Scientist: The target is an M24 family metallopeptidase from Acetobacter persici, and this sequence may be only one domain of it: MSRGGPFLGLVAGKINGYGAEIERTFFLEHCPEDARRPFDTMMEMRHKAYSMLRPGAIGSEIDAACQDIAGKAGYDVPLHRTGHSFGVTSHEAPFLAVGEENVLQPGMVFSIEPGIYLKGIAGFRHSDTVLVTEAGYEILTRYPAERDDLTLS
The starting binder is a 94-residue minibinder: HRRRRRRFFRAFARLLERLIRVMVEVLQKFASGDDDFEELDEEALPEVEELAEEFLRQVPPVEEVEVKIFVRLTDGVLTIRVGVDVNLRDDDDQ

Computed backbone of the complex, before any changes:
């Protein structure tokens, strides 16, 4: 990738044992042409995960849908897990990964972190801390996610 | 106990949002060509600590706080990590 990016920025922490994180993929001045497709694929995975995110959803099905998008776009799978729960530790069940059987329930807090990784070249990932609600979900960590908003001058 | 341990979590999440702005500043300094990675995290630490202190004025006295900044270039990817871990002092509520 050229000097325009990508650049990964992660802020993470815990309060009283409960973890939170936010991660964005940034560019400087322009998004390199060869970074557009991996970034857009990551965003498609992100939109898919959120479209499925509600009480009663099964974590492994969300992950599988995201992995399917990455695979159809031609990227190596399986990828990094699409998300993980937060609790006393940063890796509590349910996970949004292959083999996850847990059903999402209101009150659960976890990351949604789809990513595309080009080994030795670049990584593209967004992460948000999300609360499952009775009606769906709430993004607790908010920041612009679109490529143009994340292209800094 | 679990509900009490989740107190202030939303405010903490908003702190993390504000810390992204510090990361943007670090990225912009890196782009200027002054890219000694260790110097970049040292330059950013006071601002992270100031934001953390502002947050801490909104919560009960802390038992422990840890702030870390880490800037790394790996596999062609510049990664900036800001970590803030906070343990609030429990009220005696058992």
Where does it sit?

Colleague: Mostly along target residues 6 to 28, with further contacts around 94 to 152. The binder's first helix lays a greasy face on Tyr18, Gly19, Ala20, Val11 and Phe26. Its second strand pairs backbone to backbone with target residues 8 to 16. All of this is computed: the structures are predicted, and binding is judged from how those predicted interfaces score, not from any measurement.

Scientist: First step: F8V + F55Q + D85M. On the binder, Phe8 hardly meets the target, Phe55 in helix 2 rests against target Ile15, and strand residue Asp85 hydrogen-bonds through its side chain to the backbone of Lys14. If these substitutions were made, would you call the result a stronger or weaker binder?

Colleague: Weaker, by prediction, so the baseline stays. Val8 now touches Ile15, but Gln55 has no steady partner and Met85 only grazes Lys14. Met can't replace Asp's hydrogen bond, which may contribute, though the three changes can't be separated.

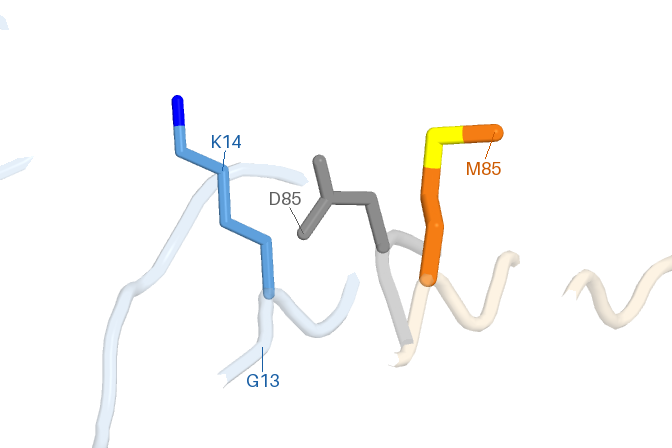
D85M on the binder near target Gly13 and Lys14, with the old side chain gray, the new one orange and the target's residues blue. Here and below, any dashes link polar atoms that lie close in one sampled model; the description keeps to bonds found in a majority of the models.

Scientist: Next, L16R + M23E + D85A. Leu16, mid-helix, is buried against target Val11, Ala12 and Ala20; Met23 covers Gly9, Leu10 and Val11; Asp85 holds the Lys14 backbone. Would this variant bind the target less well than the baseline?

Colleague: Yes, much less well, according to the predictions, and the baseline is unchanged. The variant's placement is too uncertain to read new contacts from. Putting two charges where two greasy side chains were is a likely cause, since the target surface there is largely nonpolar.

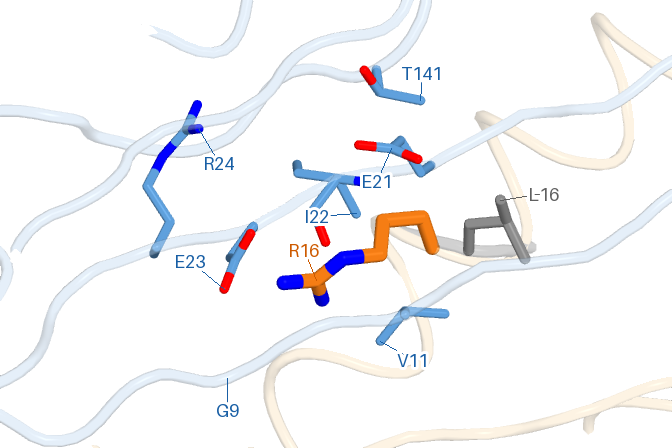
L16R, with the variant laid onto the earlier design's pose, near target Val11, Ile22, Glu23 and Arg24.

Scientist: Then E17Y + L19F + R81K. Glu17 lies against Thr141 and Arg142 and hydrogen-bonds to the Arg142 backbone. Leu19 touches Val11, and Arg81 on the strand lies along Leu10. Is this likely to gain or lose affinity?

Colleague: Likely to lose a great deal, as modelled; the baseline holds. Again the binding pose can't be trusted, so the contacts don't explain the drop. Tyr and Phe are both bulkier than what they replace, and crowding is a possible reason.

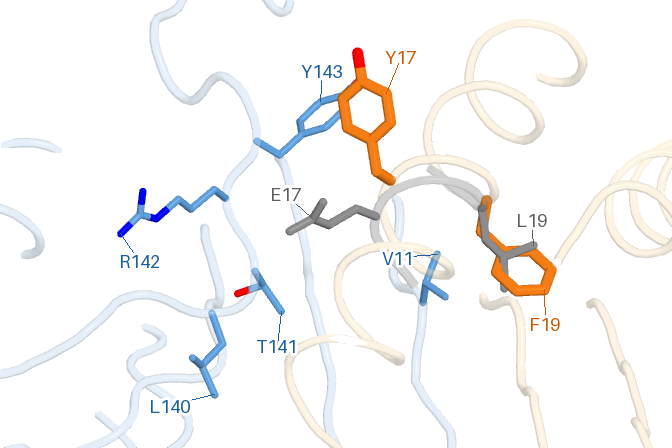
E17Y and L19F near target Val11, Thr141, Arg142 and Tyr143.

Scientist: R7E + L16H + G83I next. Arg7 has no steady contact, Leu16 is the buried one against Val11, Ala12 and Ala20, and Gly83 just brushes Ala12. Stronger or weaker?

Colleague: Weaker, in the predictions, so nothing carries forward. His16 turns to Ile22 and Thr141 and hydrogen-bonds to the backbone of Arg142, giving up all three of Leu16's partners. The likely cost is a polar ring in place of a greasy side chain, though the other two substitutions may matter as well.

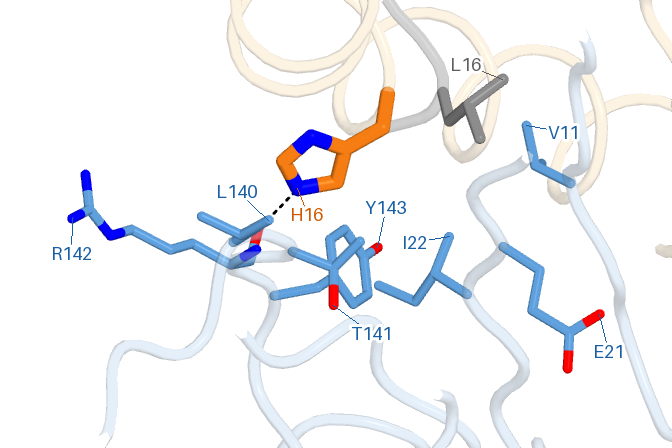
L16H near target Val11, Ile22, Thr141 and Arg142.

Scientist: Now F9Y + F12L + V86N. Phe9 fills a pocket formed by Tyr18, Gly19, Ala20, Val109, Thr129 and Leu140. Phe12 covers Gly13, Lys14 and Ile15, and Val86 pairs with the backbones of Lys14 and Asn16. Would this variant bind less well than the baseline?

Colleague: Yes, far less well, it is predicted, and the baseline remains. The whole pose shifts. Tyr9 keeps Tyr18 and Val109 but loses the rest of its pocket, Leu12 moves to Gly19 and Ala20, and Asn86 loses its strand pairing. Tyr9's added hydroxyl may suit a mostly nonpolar pocket poorly, but the shift blurs any single cause.

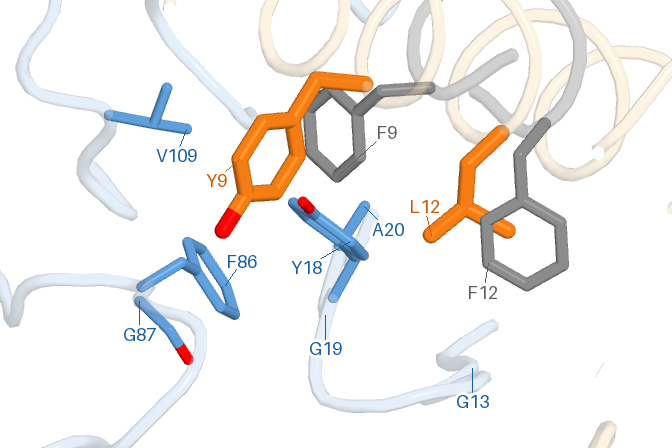
F9Y and F12L near target Gly13, Tyr18, Gly19, Ala20 and Val109.

Scientist: F9Y comes up again, with R81W + V84F. Phe9 has the same pocket, Arg81 touches Leu10, and Val84 pairs with the backbones of Ala12 and Lys14. Gain or lose affinity?

Colleague: Likely lose, by the modelling, and the baseline stays. Tyr9 hydrogen-bonds to the Gly19 backbone but no longer reaches Gly19's surface or Thr129. Trp81 adds Ala12, while Phe84 touches Ile15 and loses its backbone pairing. That lost pairing is a plausible cost, alongside Tyr9's poorer fit.

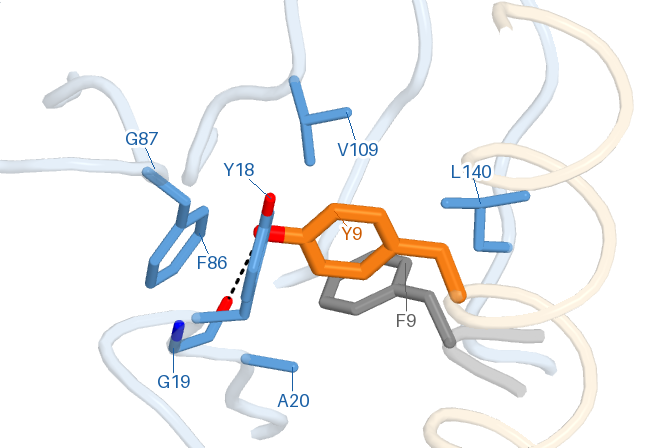
F9Y near target Tyr18, Gly19, Ala20, Val109 and Leu140.

Scientist: What about F9Y + F12L + D75P? Phe9 and Phe12 start from the contacts already described, and Asp75, in a loop, only skims Gly120 and Ile121. Stronger or weaker?

Colleague: Weaker, as predicted, so no change to the baseline. Tyr9 again keeps just Tyr18 and Val109 from the old pocket, adding Phe86. Leu12 holds Gly13 and picks up Gly19 and Ala20, and Pro75 touches nothing steadily. Leu is smaller than Phe and has no ring, so poorer filling at both helix positions is a fair inference.

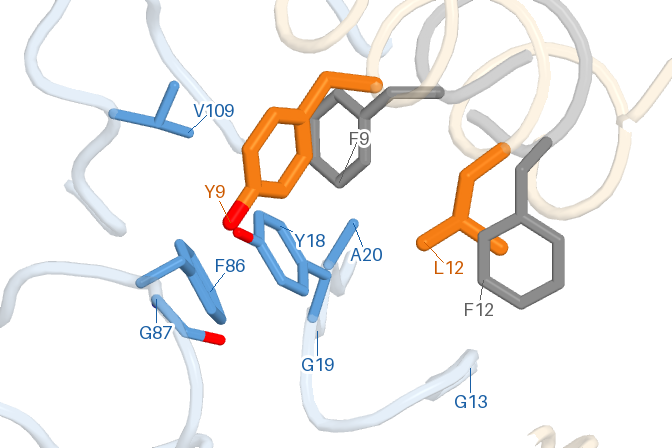
F9Y and F12L near target Gly13, Tyr18, Gly19, Ala20 and Phe86.

Scientist: F12Y + L78M + I80F, then. Phe12 sits on Gly13, Lys14 and Ile15. Leu78 touches Phe7 and pairs with the Leu8 backbone, and Ile80 pairs with the backbones of Leu8 and Leu10. Would it bind less well than the baseline?

Colleague: Yes, less well, in the predictions; the baseline stands. Tyr12 keeps Gly13 and Ile15 and gains Ala20, and Met78 does just what Leu78 did. Phe80 keeps only the Leu10 pairing, so the bulkier side chain may disturb the strand, though Tyr12's extra polarity could also contribute.

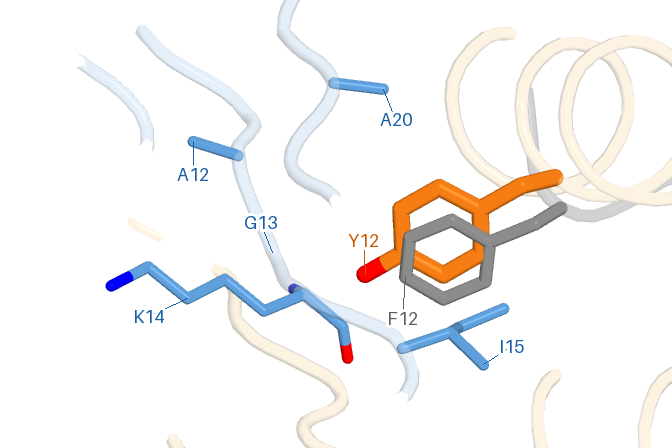
F12Y near target Ala12, Gly13, Lys14, Ile15 and Ala20.

Scientist: F9Y + F12L + I20Y next. Phe9 and Phe12 are as before, and Ile20, further along the helix, touches Ile22 and Tyr143. Gain or lose affinity?

Colleague: Likely lose, the models say, and nothing is carried forward. Yet the contacts look generous: Leu12 keeps its old partners and adds two, while Tyr20 reaches Val11, Ile22, Arg24 and Tyr143 and hydrogen-bonds to the backbones of Gly9 and Arg24. Tyr9 still gives up Ala20, Thr129 and Leu140, which may be the cost, but the contacts don't settle it.

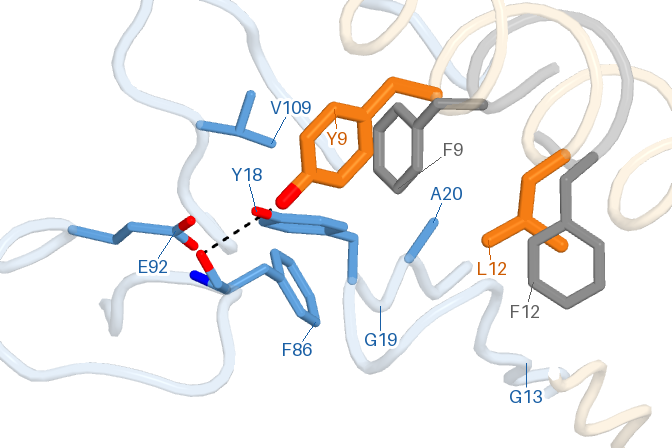
F9Y and F12L near target Gly13, Tyr18, Gly19, Ala20 and Val109.

Scientist: Now R5M + I20M + F30Y. Arg5 lies on Tyr18, Ile20 touches Ile22 and Tyr143, and Phe30, near the helix's end, touches Phe7. Stronger or weaker?

Colleague: Stronger, by prediction, and all three substitutions enter the baseline. Met20 keeps both old partners and adds Val11, Arg24 and Phe26, while Met5 and Tyr30 hold Tyr18 and Phe7. Met's long, flexible, greasy side chain probably suits this nonpolar stretch, but the three arrive together, so none can claim the gain.

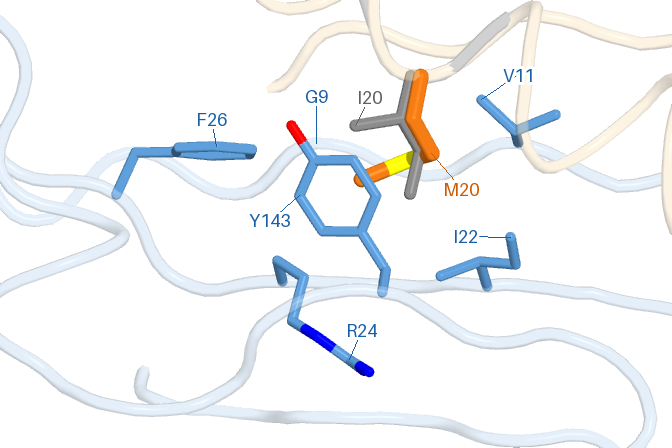
I20M near target Val11, Ile22, Arg24, Phe26 and Tyr143.

Scientist: From that baseline, A31S + G76V + N87T. Ala31 rests on Leu28, Gly76 only grazes Ile121, and Asn87 skims Asn16 and Gly17. Would this bind less well?

Colleague: Yes, less well, as computed, so the baseline is kept. Ser31 leaves Leu28 and just brushes Arg3, and neither Val76 nor Thr87 has a steady contact. Ser is more polar than Ala, which may explain losing a greasy neighbor, but the contacts involved are small.

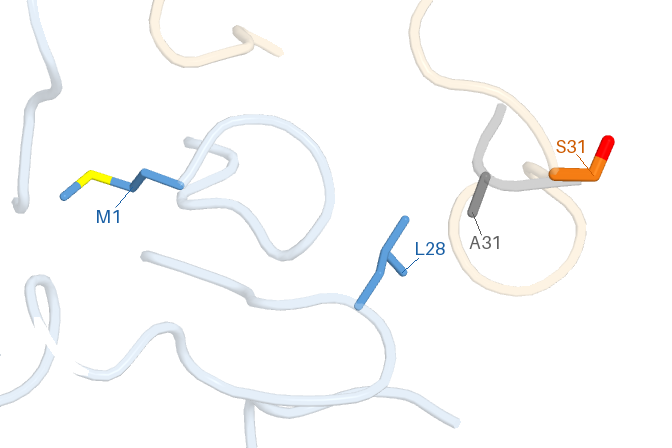
A31S near target Met1 and Leu28.

Scientist: R6Q + L16N + L88F, then. Arg6 lies on Phe95, Leu16 now covers Val11, Ala12, Ala20 and Ile22, and Leu88 touches Ile15 and Asn16 while its backbone hydrogen-bonds to Asn16. Gain or lose affinity?

Colleague: Likely a large loss, in the predictions, and the baseline doesn't move. Asn16 keeps only Val11, Phe88 loses its target contacts, and Gln6 swaps Phe95 for Leu131. A small polar side chain in Leu16's greasy site is a likely contributor, with the loss at the strand's end another.

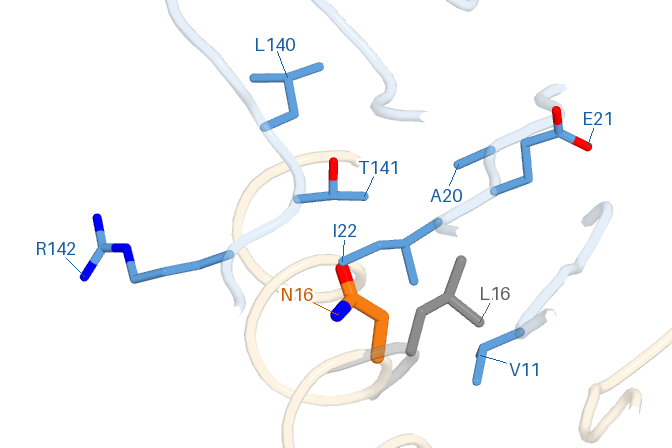
L16N near target Val11, Ala20, Ile22, Thr141 and Arg142.

Scientist: R6M + F55Y + V82E. Arg6 touches Phe95, Phe55 touches Ile15, and Val82, mid-strand, pairs with the backbones of Leu10 and Ala12. Stronger or weaker?

Colleague: Much weaker, the predictions say, so the baseline stays. The pose shifts, Glu82 has no steady partner, and binder residues Glu66 and Lys68 pair with the target backbone instead. Met6 moves to Leu131, and Tyr55 scarcely meets Ile15. A charge in the middle of the pairing strand may be what displaces it, though that is inferred from a bundle.

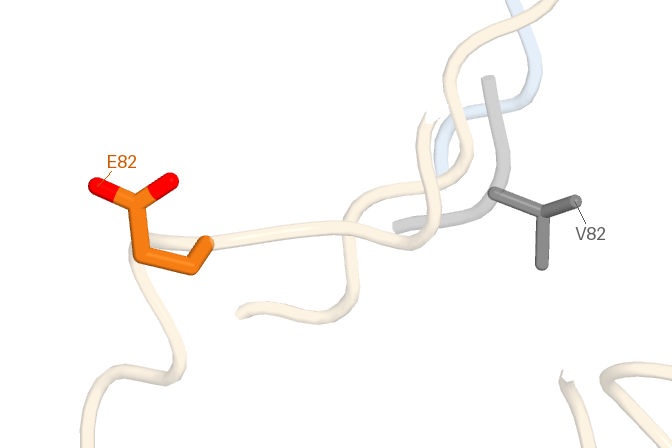
V82E, with the old binder laid onto the new pose and no target residue close enough to be drawn.

Scientist: Next, R2E + F9M + I80L. Arg2 only brushes Pro94 and Phe95, Phe9 fills its pocket from Ile15 and Tyr18 across to Leu140, and Ile80 pairs with Leu8 and Leu10. Would it bind less well than the baseline?

Colleague: Yes, less well, as modelled, and the baseline is unchanged. Met9 keeps only Tyr18, Glu2 finds nothing steady, and Leu80 preserves both pairings. Met is greasy but lacks Phe's ring, so the poorly filled pocket is the likeliest reason.

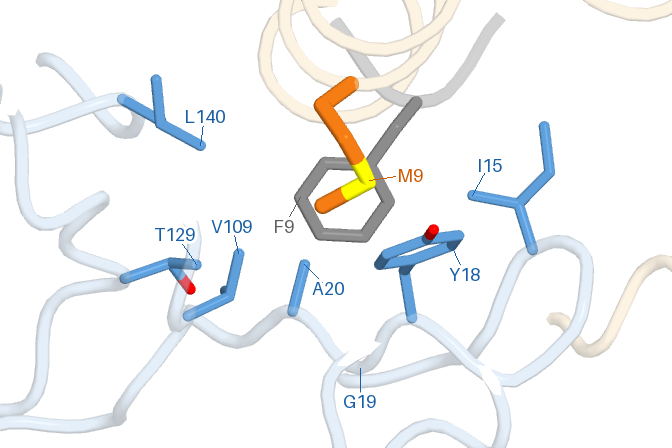
F9M near target Ile15, Tyr18, Ala20, Val109 and Leu140.

Scientist: R14W + D75A + L88G. Arg14's side chain hydrogen-bonds to the Leu140 backbone but lies near Arg142, a like charge. Asp75 skims Gly120 and Ile121, and Leu88 holds Ile15 and Asn16. Gain or lose affinity?

Colleague: Likely to lose a lot, by prediction; the baseline remains. The pose shifts again. Trp14 and Gly88 have no steady contacts, Ala75 meets Phe7, and Phe9 loses Ile15, Gly19 and Ala20. Gly has no side chain to replace Leu88's, and Trp14's bulk may not fit, but their shares can't be told apart.

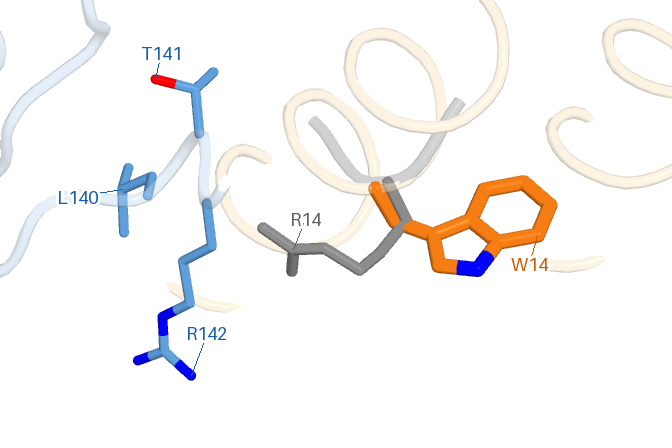
R14W near target Leu140, Thr141 and Arg142.

Scientist: E17N + M23Q + V24R now. Glu17 touches Ile22 and Thr141, forms a salt bridge with Arg142 and hydrogen-bonds to its backbone. Met23 touches Gly9 and Phe26, and Val24 touches Phe26 and Leu152. Stronger or weaker?

Colleague: Stronger, in the predictions, and all three join the baseline. Asn17 gives up the salt bridge but keeps the hydrogen bond to Arg142's backbone and meets Tyr143. Gln23 adds Val11 and a hydrogen bond to the Leu10 backbone, and Arg24 keeps both of Val24's partners. Uncharged polar groups that can reach the target's backbone may help here, though no one substitution is isolated.

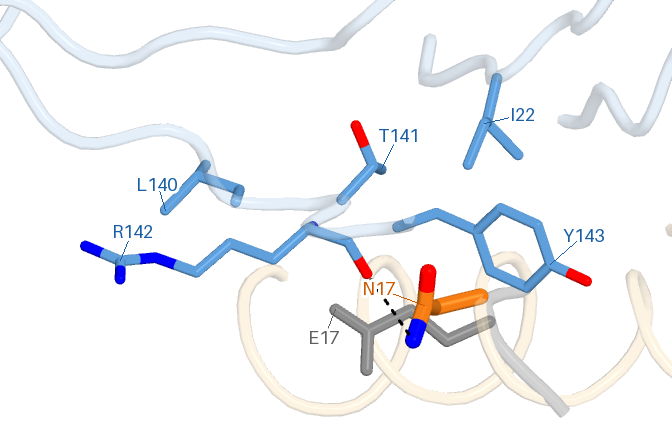
E17N near target Ile22, Thr141, Arg142 and Tyr143.

Scientist: And F9R + A31I + T79S? Phe9 still fills its pocket, Ala31 rests on Leu28, and Thr79 hardly meets Leu8. Would this bind less well than the baseline?

Colleague: Yes, less well, by prediction, so nothing changes. Arg9 keeps Tyr18 and Val109 and hydrogen-bonds to the Phe86 backbone, but leaves the rest of the pocket. Ile31 keeps Leu28, and Ser79 behaves like Thr79. A charged side chain in place of a greasy ring is the likely problem.

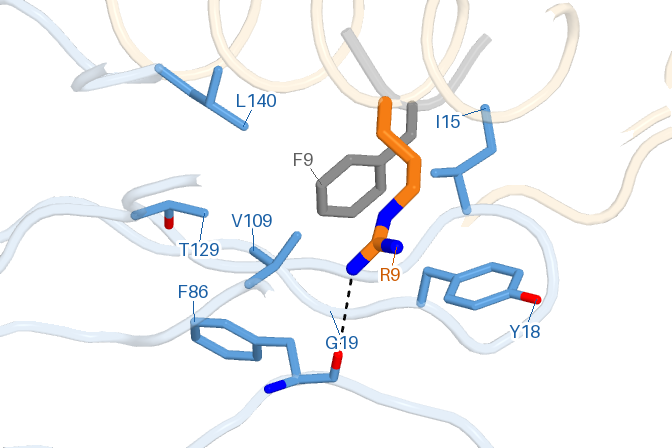
F9R near target Tyr18, Gly19, Phe86, Val109 and Leu140.

Scientist: Which design comes out on top?

Colleague: The baseline as it stands after E17N + M23Q + V24R, which also carries R5M + I20M + F30Y. It is predicted to bind far more strongly than the start: HRRRMRRFFRAFARLLNRLMRVQREVLQKYASGDDDFEELDEEALPEVEELAEEFLRQVPPVEEVEVKIFVRLTDGVLTIRVGVDVNLRDDDDQ

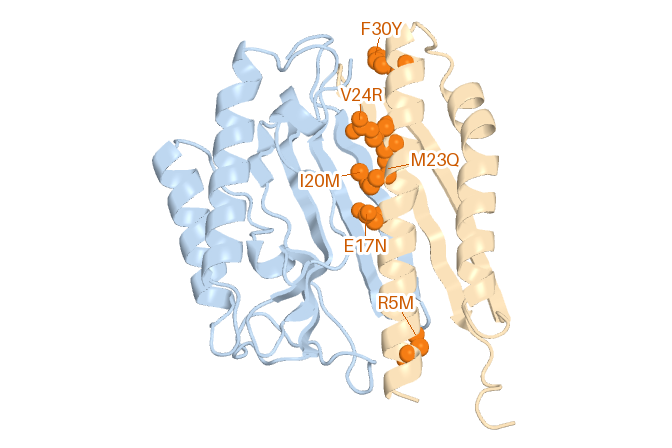
The whole final complex, with the target pale blue, the binder pale orange, and the side chains that differ from the start as orange spheres.

Scientist: So what does this target want from a binder?

Colleague: The predictions favor a greasy helix face beside a cleanly paired strand. Position 9 wants Phe: Tyr, Met and Arg all come out weaker, always in company with other substitutions. Position 12 also favors Phe over Leu or Tyr, with the same caution. Position 16 wants Leu, since Arg, His and Asn each accompany a loss. At 20, Met looks suitable, reaching Val11, Ile22, Phe26 and Tyr143.

The helix's polar spots are choosier. Asn at 17 and Gln at 23 appear in a stronger design, while Tyr at 17 and Glu at 23 appear in much weaker ones. Arg is tolerated at 24, beside Phe26 and Leu152.

On the strand, residues 78 to 88 should keep pairing with target residues 8 to 16. Val at 82, 84 and 86 and Leu at 88 fit that role, and Asp85 adds a hydrogen bond to Lys14's backbone. Avoid charge at 82, and be wary of bulk at 80 and 84. Those strand lessons are tentative, because every one comes from substitutions made together.